# Nanobody mutations against methylated-DNA--protein-cysteine methyltransferase

Target sequence: MPAYFYESILGEICIAENNGEITNVYFPNEKLSLDMEIAEAPILKEANNQLQSYLKGQLKEFSLPLNPKGTEFMKKVWIALCEIPYGETASYKDIAEKIGSPKAARAVGLANNRNPIPIIIPCHRVIGKNGSLIGYGGGLELKKTLLSIEER

Starting nanobody, numbered sequentially along the chain: QVQLVESGGGSVQAGGSLRLSCAASGQTSGVEDYGWFRQAPGKEREGVAALKINRGYTYYADSVKGRFTVSLDNAKNTVYLQMNSLKPEDTALYYCAARDYAGDDDDDDEPTLYWGQGTQVTVSA

Modelled complex:
């Protein structure tokens, strides 16, 4: 599975693909798969070009082929996340209703939390009352950073 | 339901080390995040470190970066906070928290947040 590292304002990120489709984005503080081969496939270069433009506030919609691994339910959630417009937010319940499973808000939250392609699949646009413990208590919060970019 | 029990607190001189443990029990299969928080007398509770189980993402407050390390033993459902180079400013009651997604059939669209009772850390000059 080809993957490559790119510098960004979020630190060094890793983007992975399989057969010309993006499969993963990793943040600097995440454990990477040992199955990765370091090679800058053309789609990775394009994905990074779009990612950098997004981070500068210059790109509002990604146009990339995606193939995130997960259950069929999780894939429905991730598709619905991609339909949240730039600069807007939705609740877990909004997404559950959109995918035809209105009682499944907690399962939507799990799928959102396990998003393998953050930023490009915009899990940061889903708002809940209980934030991630990662950003709770005042450290740098990736979600806040991404939403701040989109408010500009 | 998830129950969290902290241990490993105590008194230590500045420059010393302590290792805190947080044993999670009950229905832990839906827990996705663990966090360590602390509260000093007269101050608000603050986040110290956190770990996301999926892909191992870790977070540290600026005040503890390079000195503290969070880790997880999945087999024991136990989260650790290794605290090195301790300073008097680290004196606080330390809490473990868990964020759980194993929801049931209620209409709540939020994961559940569980807290331990805390363990005291005292660092003398």
């Amino acid at each position: 599975m080809p993957a490559y590292f790119y510098e960004s304002i979020l630190g060094e990120i890793c983007i992975a693909e399989n057969n010309g489709e993006i499969t993963n984005v990793y943040f600097p503080n995440e454990k990477l798969s040992l199955d990765m081969e370091i090679a800058e496939a053309p789609i990775l270069k394009e994905a990074n070009n779009q990612l950098q433009s997004y981070l500068k506030g210059q790109l509002k919609e990604f146009s990339l082929p995606l193939n995130p691994k997960g259950t069929e339910f999780m894939k429905k959630v991730w598709i619905a996340l991609c339909e949240i417009p730039y600069g807007e937010t939705a609740s877990y319940k909004d997404i559950a209703e959109k995918i035809g499973s209105p009682k499944a808000a907690r399962a939507v939250g799990l799928a959102n939390n396990r998003n393998p392609i953050p930023i490009i699949i915009p899990c940061h646009r889903v708002i809940g009352k209980n934030g991630s413990l990662i950003g709770y208590g005042g450290g740098l919060e990736l979600k806040k950073t991404l939403l701040s970019i989109e408010e500009r | 339901q998830v129950q969290l029990v902290e241990s490993g607190g105590g008194s230590v001189q500045a420059g010393g080390s302590l290792r805190l443990s947080c044993a999670a029990s009950g229905q832990t299969s839906g827990v996705e995040d663990y966090g360590w928080f602390r509260q000093a007398p007269g101050k608000e509770r603050e986040g110290v470190a956190a770990l996301k189980i999926n892909r191992g993402y870790t977070y540290y407050a600026d005040s503890v970066k390079g000195r503290f390390t969070v880790s997880l033993d999945n087999a024991k459902n136990t989260v650790y906070l290794q605290m090195n180079s301790l300073k008097p400013e680290d004196t606080a009651l330390y809490y473990c928290a868990a964020r759980d997604y194993a929801g049931d059939d209620d209409d709540d669209d939020e994961p559940t947040l569980y807290w331990g009772q805390g363990t005291q850390v005292t660092v003398s000059a």

Every structure and binding outcome here was computed, and none was measured.

## 1. G56L, T58I, D106L, D108L

In the starting template, CDR2's Gly56 grazed target Asn29, which hydrogen-bonded to Thr58's backbone. In CDR3, Asp106 had no steady partner and Asp108 formed a salt bridge with target Arg106. The mutant was predicted to bind much less strongly. No reliable pose emerged; replacing small or polar residues with hydrophobic ones may have suited these polar surroundings poorly.

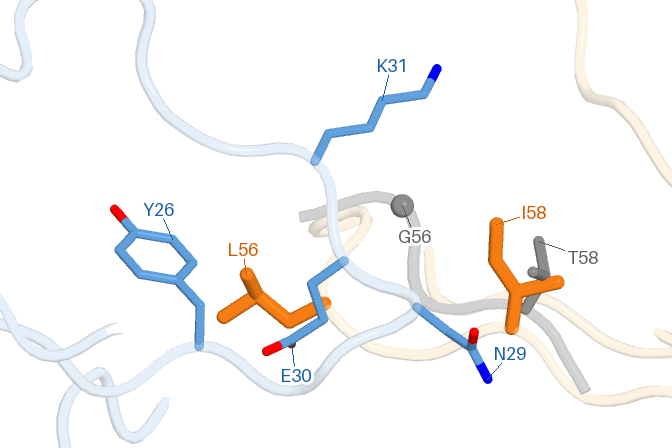
G56L and T58I overlaid on the template's pose near target Asn29 and Lys31, with old side chains gray, new ones orange and target residues blue. Only one of the repeated predictions is pictured each time, with dashes for its possible hydrogen bonds; the text counts only contacts that most of the models share.

## 2. Y59V, D107S, D108E, L113G

Binder Tyr59 rested on target Ile134 and Gly139, Asp107 brushed target Lys103, Asp108 paired with target Arg106, and Leu113 met target Leu133. The modelled interaction lost considerable strength. Its pose was uncertain, but glycine plausibly removed useful hydrophobic contact at 113.

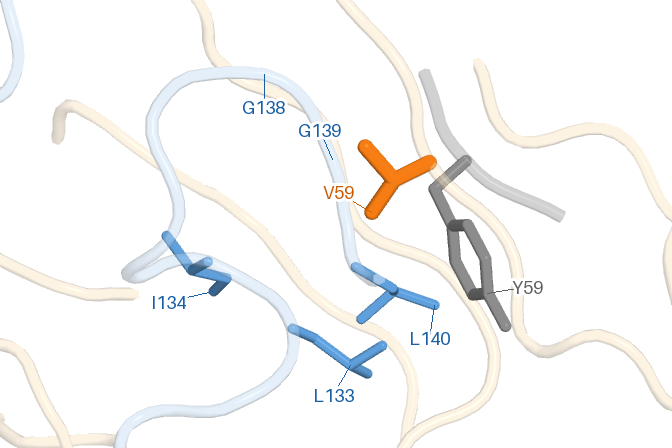
Y59V near target Ile134 and Gly139.

## 3. K52T, Y59F, R99T, D107Y

Binder Lys52 touched target Ile134 and hydrogen-bonded to the backbone of target Asn113; Arg99 lay against target Ser132 and Leu133. Tyr59 and Asp107 sat as before. With these mutations, binding was expected to be poorer. The pose shifted: Thr52 met target Gly137, Phe59 met target Glu141, and Thr99 and Tyr107 contributed little. Threonine was probably too short to replace lysine's hydrogen bond.

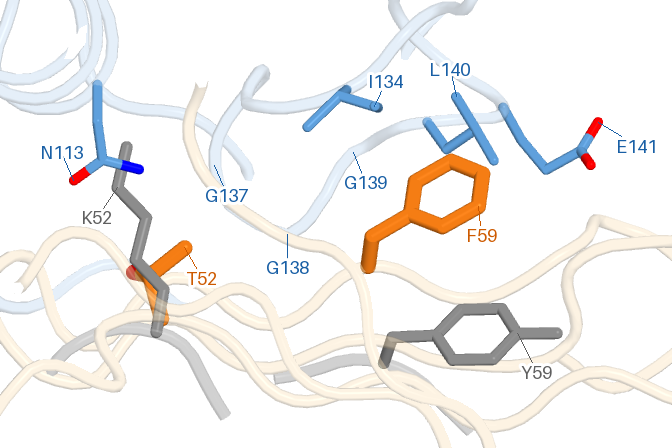
Y59F and K52T among target Asn113, Gly137 and Glu141.

## 4. K52Y, Y57L, E110S

Besides Lys52's hold on target Asn113, these mutations affected Tyr57, nestled against target Phe27, Asn29, Glu30 and Ile134, and Glu110, hydrogen-bonded to target Arg106 and Lys129. The mutant bound far worse in the prediction. It had no dependable pose, perhaps because both CDR2 contacts were disturbed together.

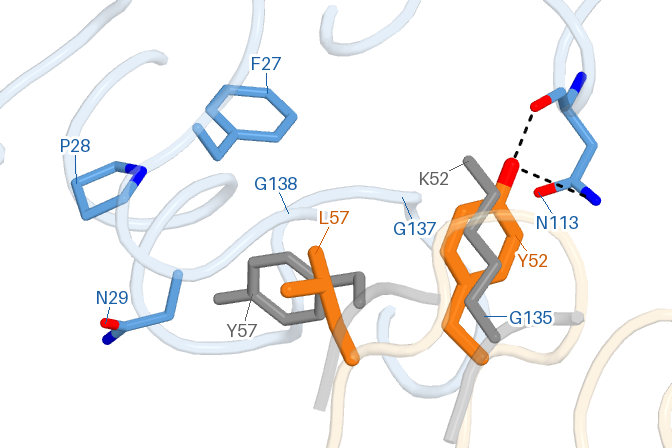
Y57L and K52Y near target Phe27, Asn29 and Asn113.

## 5. Y57D, Y59R, Y101G, E110R

Binder Tyr101 covered target Gly109, Leu110 and Asn113 on a helix; Tyr57, Tyr59 and Glu110 retained their starting contacts. These mutations likely made a much looser binder. No convincing pose was found. Removing three aromatic rings and reversing a charge left several possible causes.

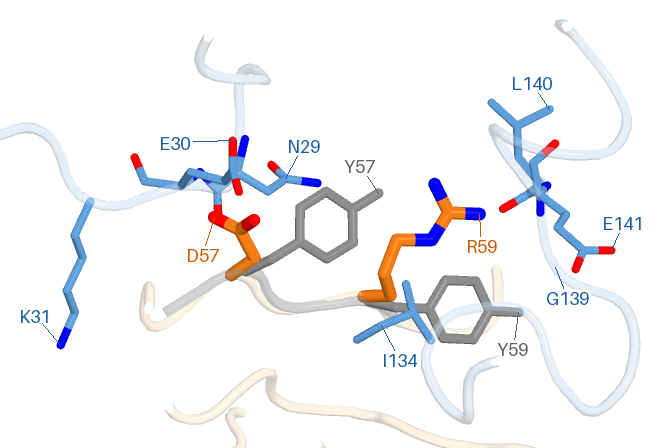
Y59R and Y57D overlaid on the template's pose near target Glu30 and Ile134.

## 6. Y59I, Y101D, D104S

Binder Tyr59 leaned on target Ile134 and Tyr101 on the Leu110 helix, while CDR3's Asp104 had no lasting contact. Predicted binding was far weaker than the template's. The pose was unresolved, though a short, charged aspartate seemed a poor cover for that helix.

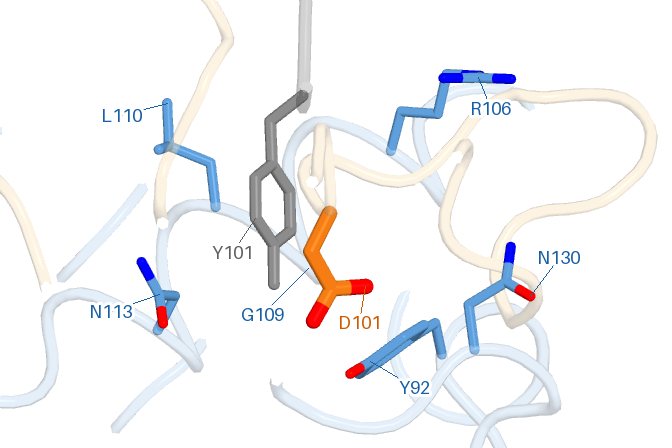
Y101D overlaid on the template's pose beside target Gly109, Leu110 and Asn113.

## 7. Y34P, Y101R, D104G, D106Y

CDR1's Tyr34 skimmed target Leu133, Tyr101 covered the helix, and Asp104 and Asp106 lacked steady partners. The computed interaction weakened sharply, with no trustworthy pose. Another ring loss at 101 was one suspect; proline distorting the binder's backbone was another.

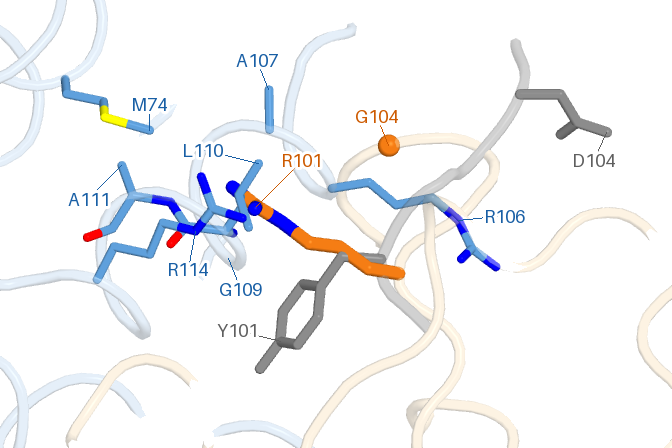
Y101R and D104G overlaid on the template's pose near target Arg106, Leu110 and Arg114.

## 8. D33N, N54Y, R99L

Binder Asp33 and Arg99 both contacted target Leu133, Arg99 also met target Ser132, and CDR2's Asn54 touched target Arg114. With these mutations, binding was expected to be better, and the mutant became the template. Tyr54 lay against target Arg114 and hydrogen-bonded to its backbone, while Asn33 and Leu99 made only glancing contacts. Binder Tyr57 gained a hydrogen bond to target Gly138. Tyrosine's reach and the removal of charges beside a leucine could both have helped.

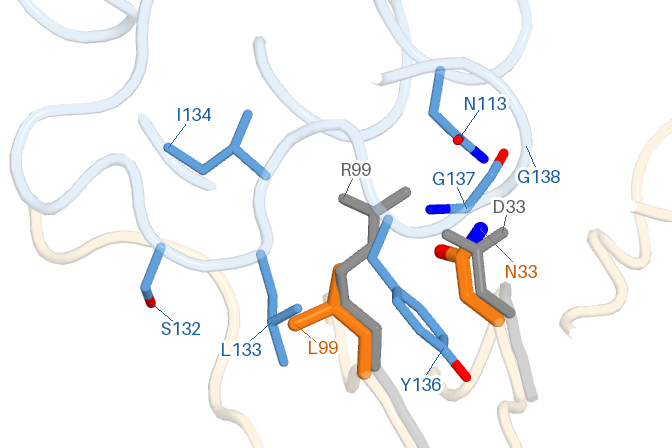
R99L and D33N near target Asn113, Leu133 and Ile134.

## 9. E32R, Y54E, L113Y

CDR1's Glu32 touched target Leu110 and formed a salt bridge with target Arg114, also Tyr54's partner. Binder Leu113 met target Leu133. The mutant was predicted to bind far worse and had no reliable pose. Arg32 probably replaced attraction with repulsion, just as the ring at 54 was lost.

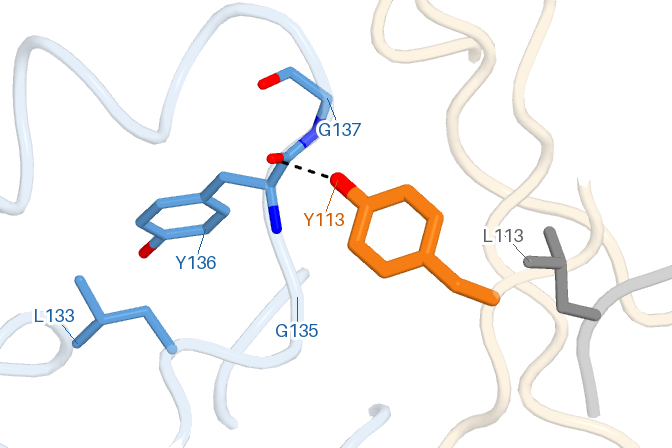
L113Y near target Leu133 and Tyr136.

## 10. Y59V, E110T

Binder Tyr59 now hydrogen-bonded to target Glu141, and Glu110 to target Arg106, Lys129 and Asn130. The mutations likely made the binder neither tighter nor looser, so the template stayed. Val59 lost steady contact, and Thr110 touched target Gly128 and Lys129 without hydrogen bonds. Both original side chains seemed dispensable here, although new contacts, including Tyr54 with target Pro116, may have compensated.

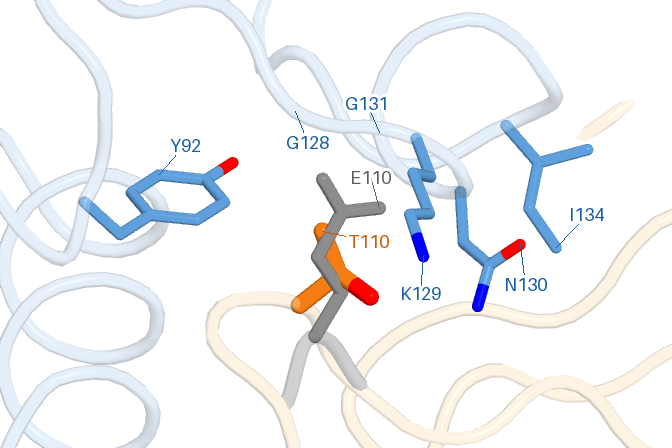
E110T beside target Gly128, Lys129 and Asn130.

## 11. A102S, P111G

In CDR3, Ala102 and Pro111 both grazed target Arg106, and Pro111 also brushed target Tyr92. The mutant was predicted to bind more strongly and became the template. The contacts did not explain this: Ser102 had no steady partner, Gly111 only skimmed target Arg106, and Glu110 lost hydrogen bonds. Greater loop flexibility was one possibility.

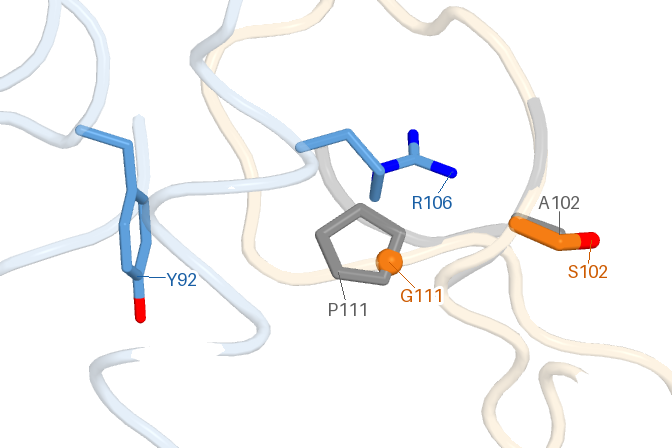
P111G and A102S near target Tyr92 and Arg106.

## 12. N33A, K52T, D105Q, L113W

Binder Asn33 brushed target Asn113, to which Lys52 hydrogen-bonded. Asp105 paired with target Arg106, and Leu113 now met target Ile134. The modelled interaction lost much of its strength. Gln105 made backbone hydrogen bonds to target Ala105 and Arg106, and Trp113 still reached Ile134, but Ala33 and Thr52 disengaged. Binder Tyr54 and Arg55 also lost hydrogen bonds, suggesting that CDR2 had loosened.

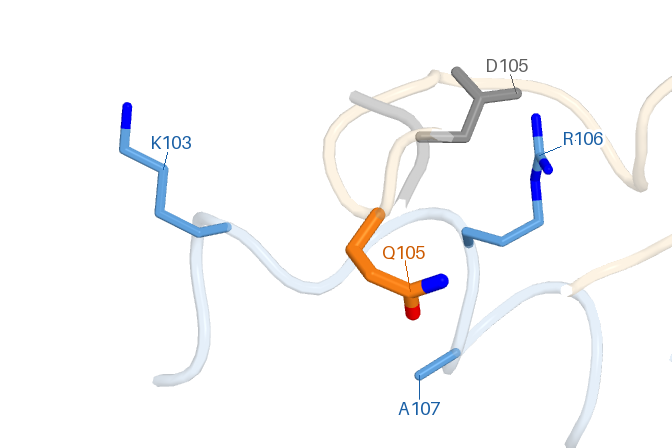
D105Q near target Lys103 and Arg106, with the template overlaid on the mutant's pose.

## 13. N33D, Y54D, L99A, G111P

Binder Tyr54 lay on target Arg114 and Pro116. Asn33 grazed target Asn113, Gly111 grazed target Arg106, and Leu99 lacked a steady partner. With these mutations, binding was expected to be far poorer. Asp33 and Ala99 reached target Ile134, while Pro111 disengaged. Asp54 still touched target Arg114 but lost the hydrogen bond and Pro116, suggesting that opposite charge could not replace the ring.

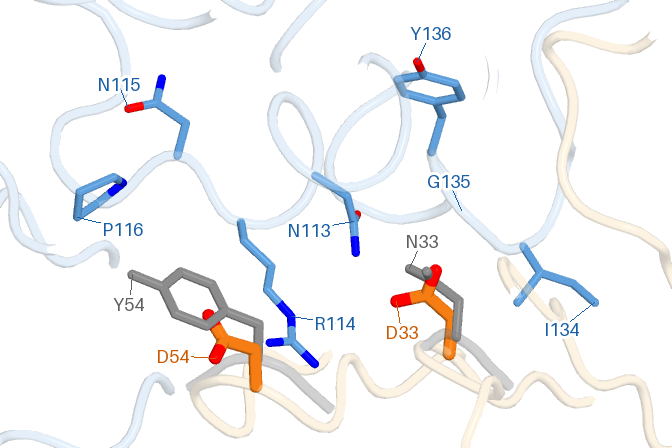
Y54D and N33D near target Arg114, Pro116 and Ile134.

## 14. R55S, D107E, G111L

CDR2's Arg55 hydrogen-bonded to the backbones of target Val25, Lys31 and Pro116, leaned on Tyr26 and formed a salt bridge with Glu30. Binder Asp107 and Gly111 only skimmed target Lys129 and Arg106, respectively. The mutant bound far worse in the prediction. Ser55 held only target Glu30 and Lys31, and the other replacements remained peripheral. Serine probably lacked the length and charge to sustain arginine's network.

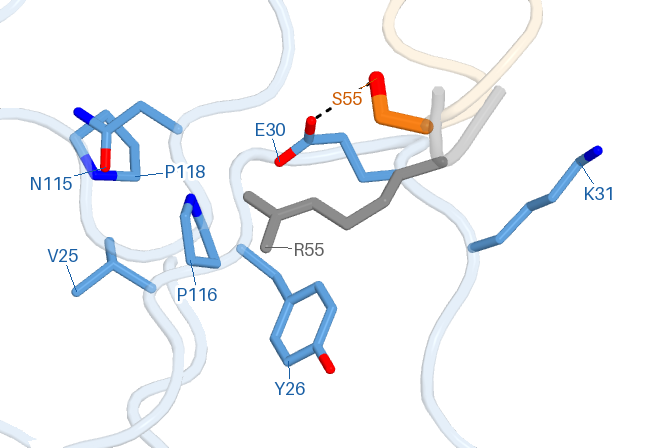
R55S among target Val25, Tyr26, Glu30 and Pro116.

## 15. G35A, T58F, Y101R

Binder Gly35 brushed target Tyr136, Thr58's backbone bonded to target Asn29, and Tyr101 covered the helix, hydrogen-bonding to target Asn113. These mutations likely made a much looser binder. Ala35 disengaged, Phe58 lost the backbone bonds, and Arg101 stayed on the helix without its hydrogen bond. Positive charge near target Arg106 may also have hurt.

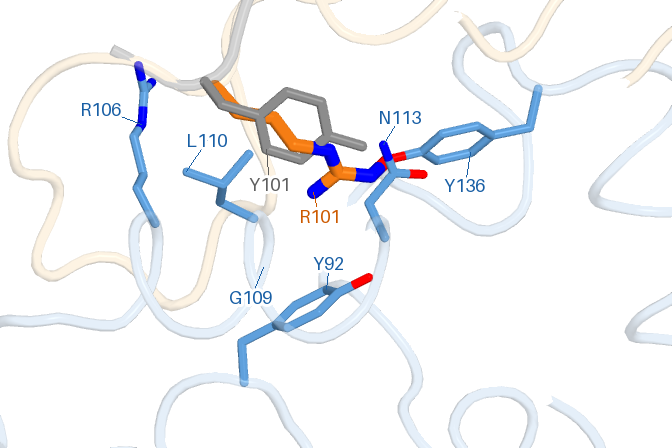
Y101R beside target Arg106, Leu110 and Asn113.

## 16. V31I, G56E, Y59R, Y101F

Binder Val31 had no steady partner, Gly56 grazed target Asn29 and Lys31, Tyr59 met target Gly137, Gly138 and Glu141, and Tyr101 covered the helix. The mutant was predicted to bind more strongly and became the template. Glu56 formed a salt bridge with target Lys31, Arg59 met target Leu140, and Ile31 remained free. Phe101 still covered the helix, suggesting that the ring mattered more than the hydroxyl. The new charge pair plausibly helped, as did fresh CDR3 hydrogen bonds to target Asn130 and Gly131.

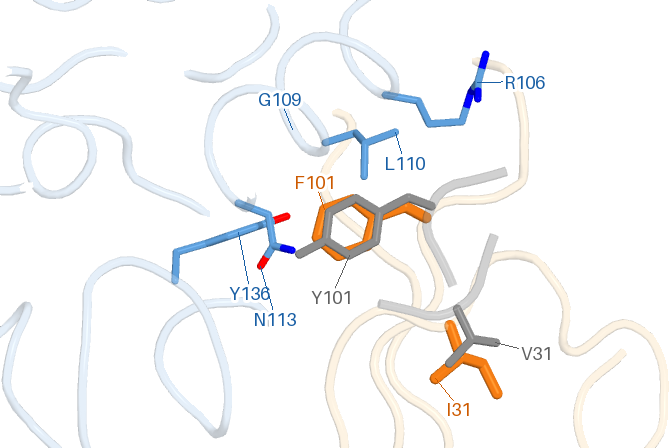
Y101F and V31I, shown with target Gly109, Leu110 and Asn113.

## 17. E32N, N33V, L99W, D109E

Binder Glu32 paired with target Arg114, Asn33 and Leu99 rested on target Ile134, and Asp109 touched target Ala105. The computed interaction weakened greatly. Asn32 moved to target Asn113, Val33 met Gly137 and Trp99 kept Ile134. Glu109's new salt bridge with target Lys129 apparently could not offset losing the one to Arg114, along with binder contacts from Tyr57 and Thr58.

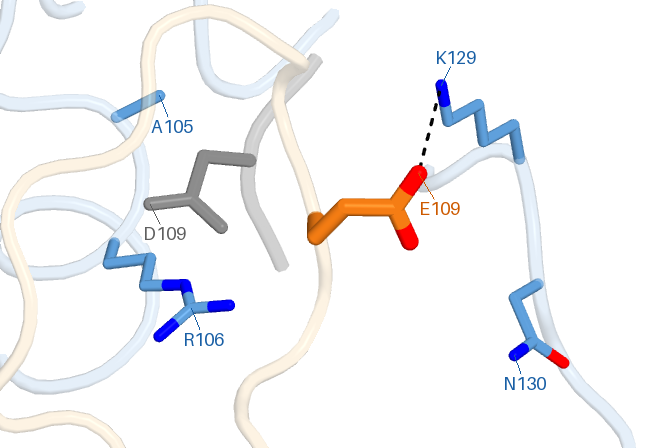
D109E near target Ala105 and Lys129.

## 18. R55D, L113T

Binder Arg55 held its network around target Glu30, while Leu113 lay against target Asn130, Leu133 and Ile134. With these mutations, binding was expected to be far poorer. Asp55 lost all steady contact, probably repelled by Glu30, and Thr113 merely brushed target Ser132. Neighboring CDR2 contacts thinned too.

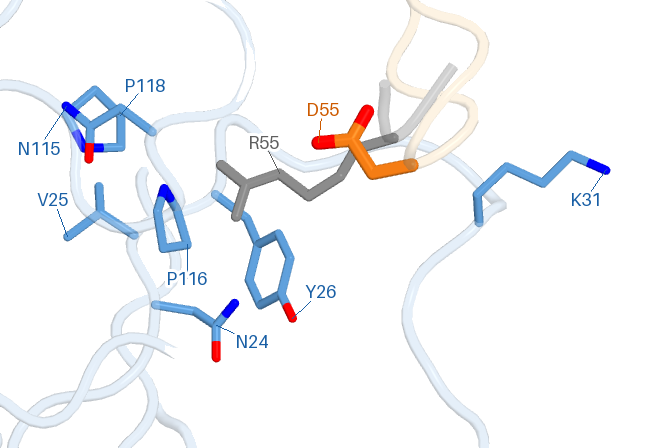
R55D near target Val25, Tyr26 and Pro116.

## The best design and what the target wants

Mutant 16 was the best overall, with a confidently modelled interface and far stronger predicted binding than the start. It carried V31I, D33N, N54Y, G56E, Y59R, R99L, Y101F, A102S and P111G.

Final sequence: QVQLVESGGGSVQAGGSLRLSCAASGQTSGIENYGWFRQAPGKEREGVAALKIYREYTRYADSVKGRFTVSLDNAKNTVYLQMNSLKPEDTALYYCAALDFSGDDDDDDEGTLYWGQGTQVTVSA

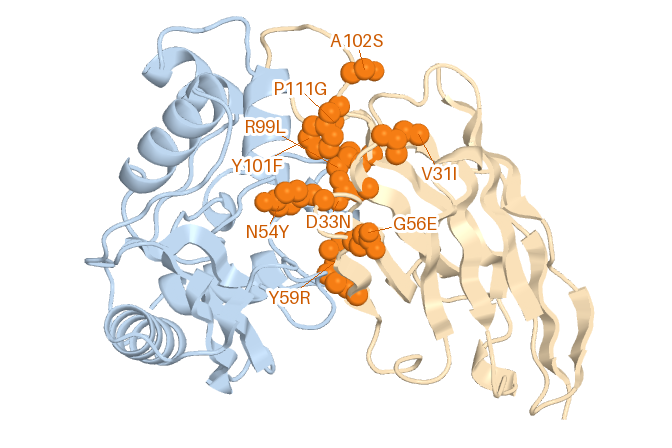
The final complex, with the target pale blue, the binder pale orange and mutated side chains as orange spheres.

Because mutations always came in groups, preferences at single positions remained inferences. In CDR2, the predictions favored a long lysine at 52 for target Asn113, tyrosine at 54 for Arg114 and Pro116, and arginine at 55 for Glu30 and nearby backbone. They also favored keeping binder Tyr57 against target Phe27 and Thr58 beside Asn29. Acids at binder positions 32 and 56 suited target Arg114 and Lys31, respectively.

In CDR3, the predictions favored an aromatic ring at 101 over the target's Leu110 helix, and leucines at 99 and 113 by its hydrophobic Leu133–Ile134 patch. Binder positions 59 and 110 appeared more forgiving. The changes to avoid were shortening Lys52 or Arg55, putting acids at 54 or 55, removing the charge at 32 or the ring at 101, and making Leu113 much smaller or bulkier.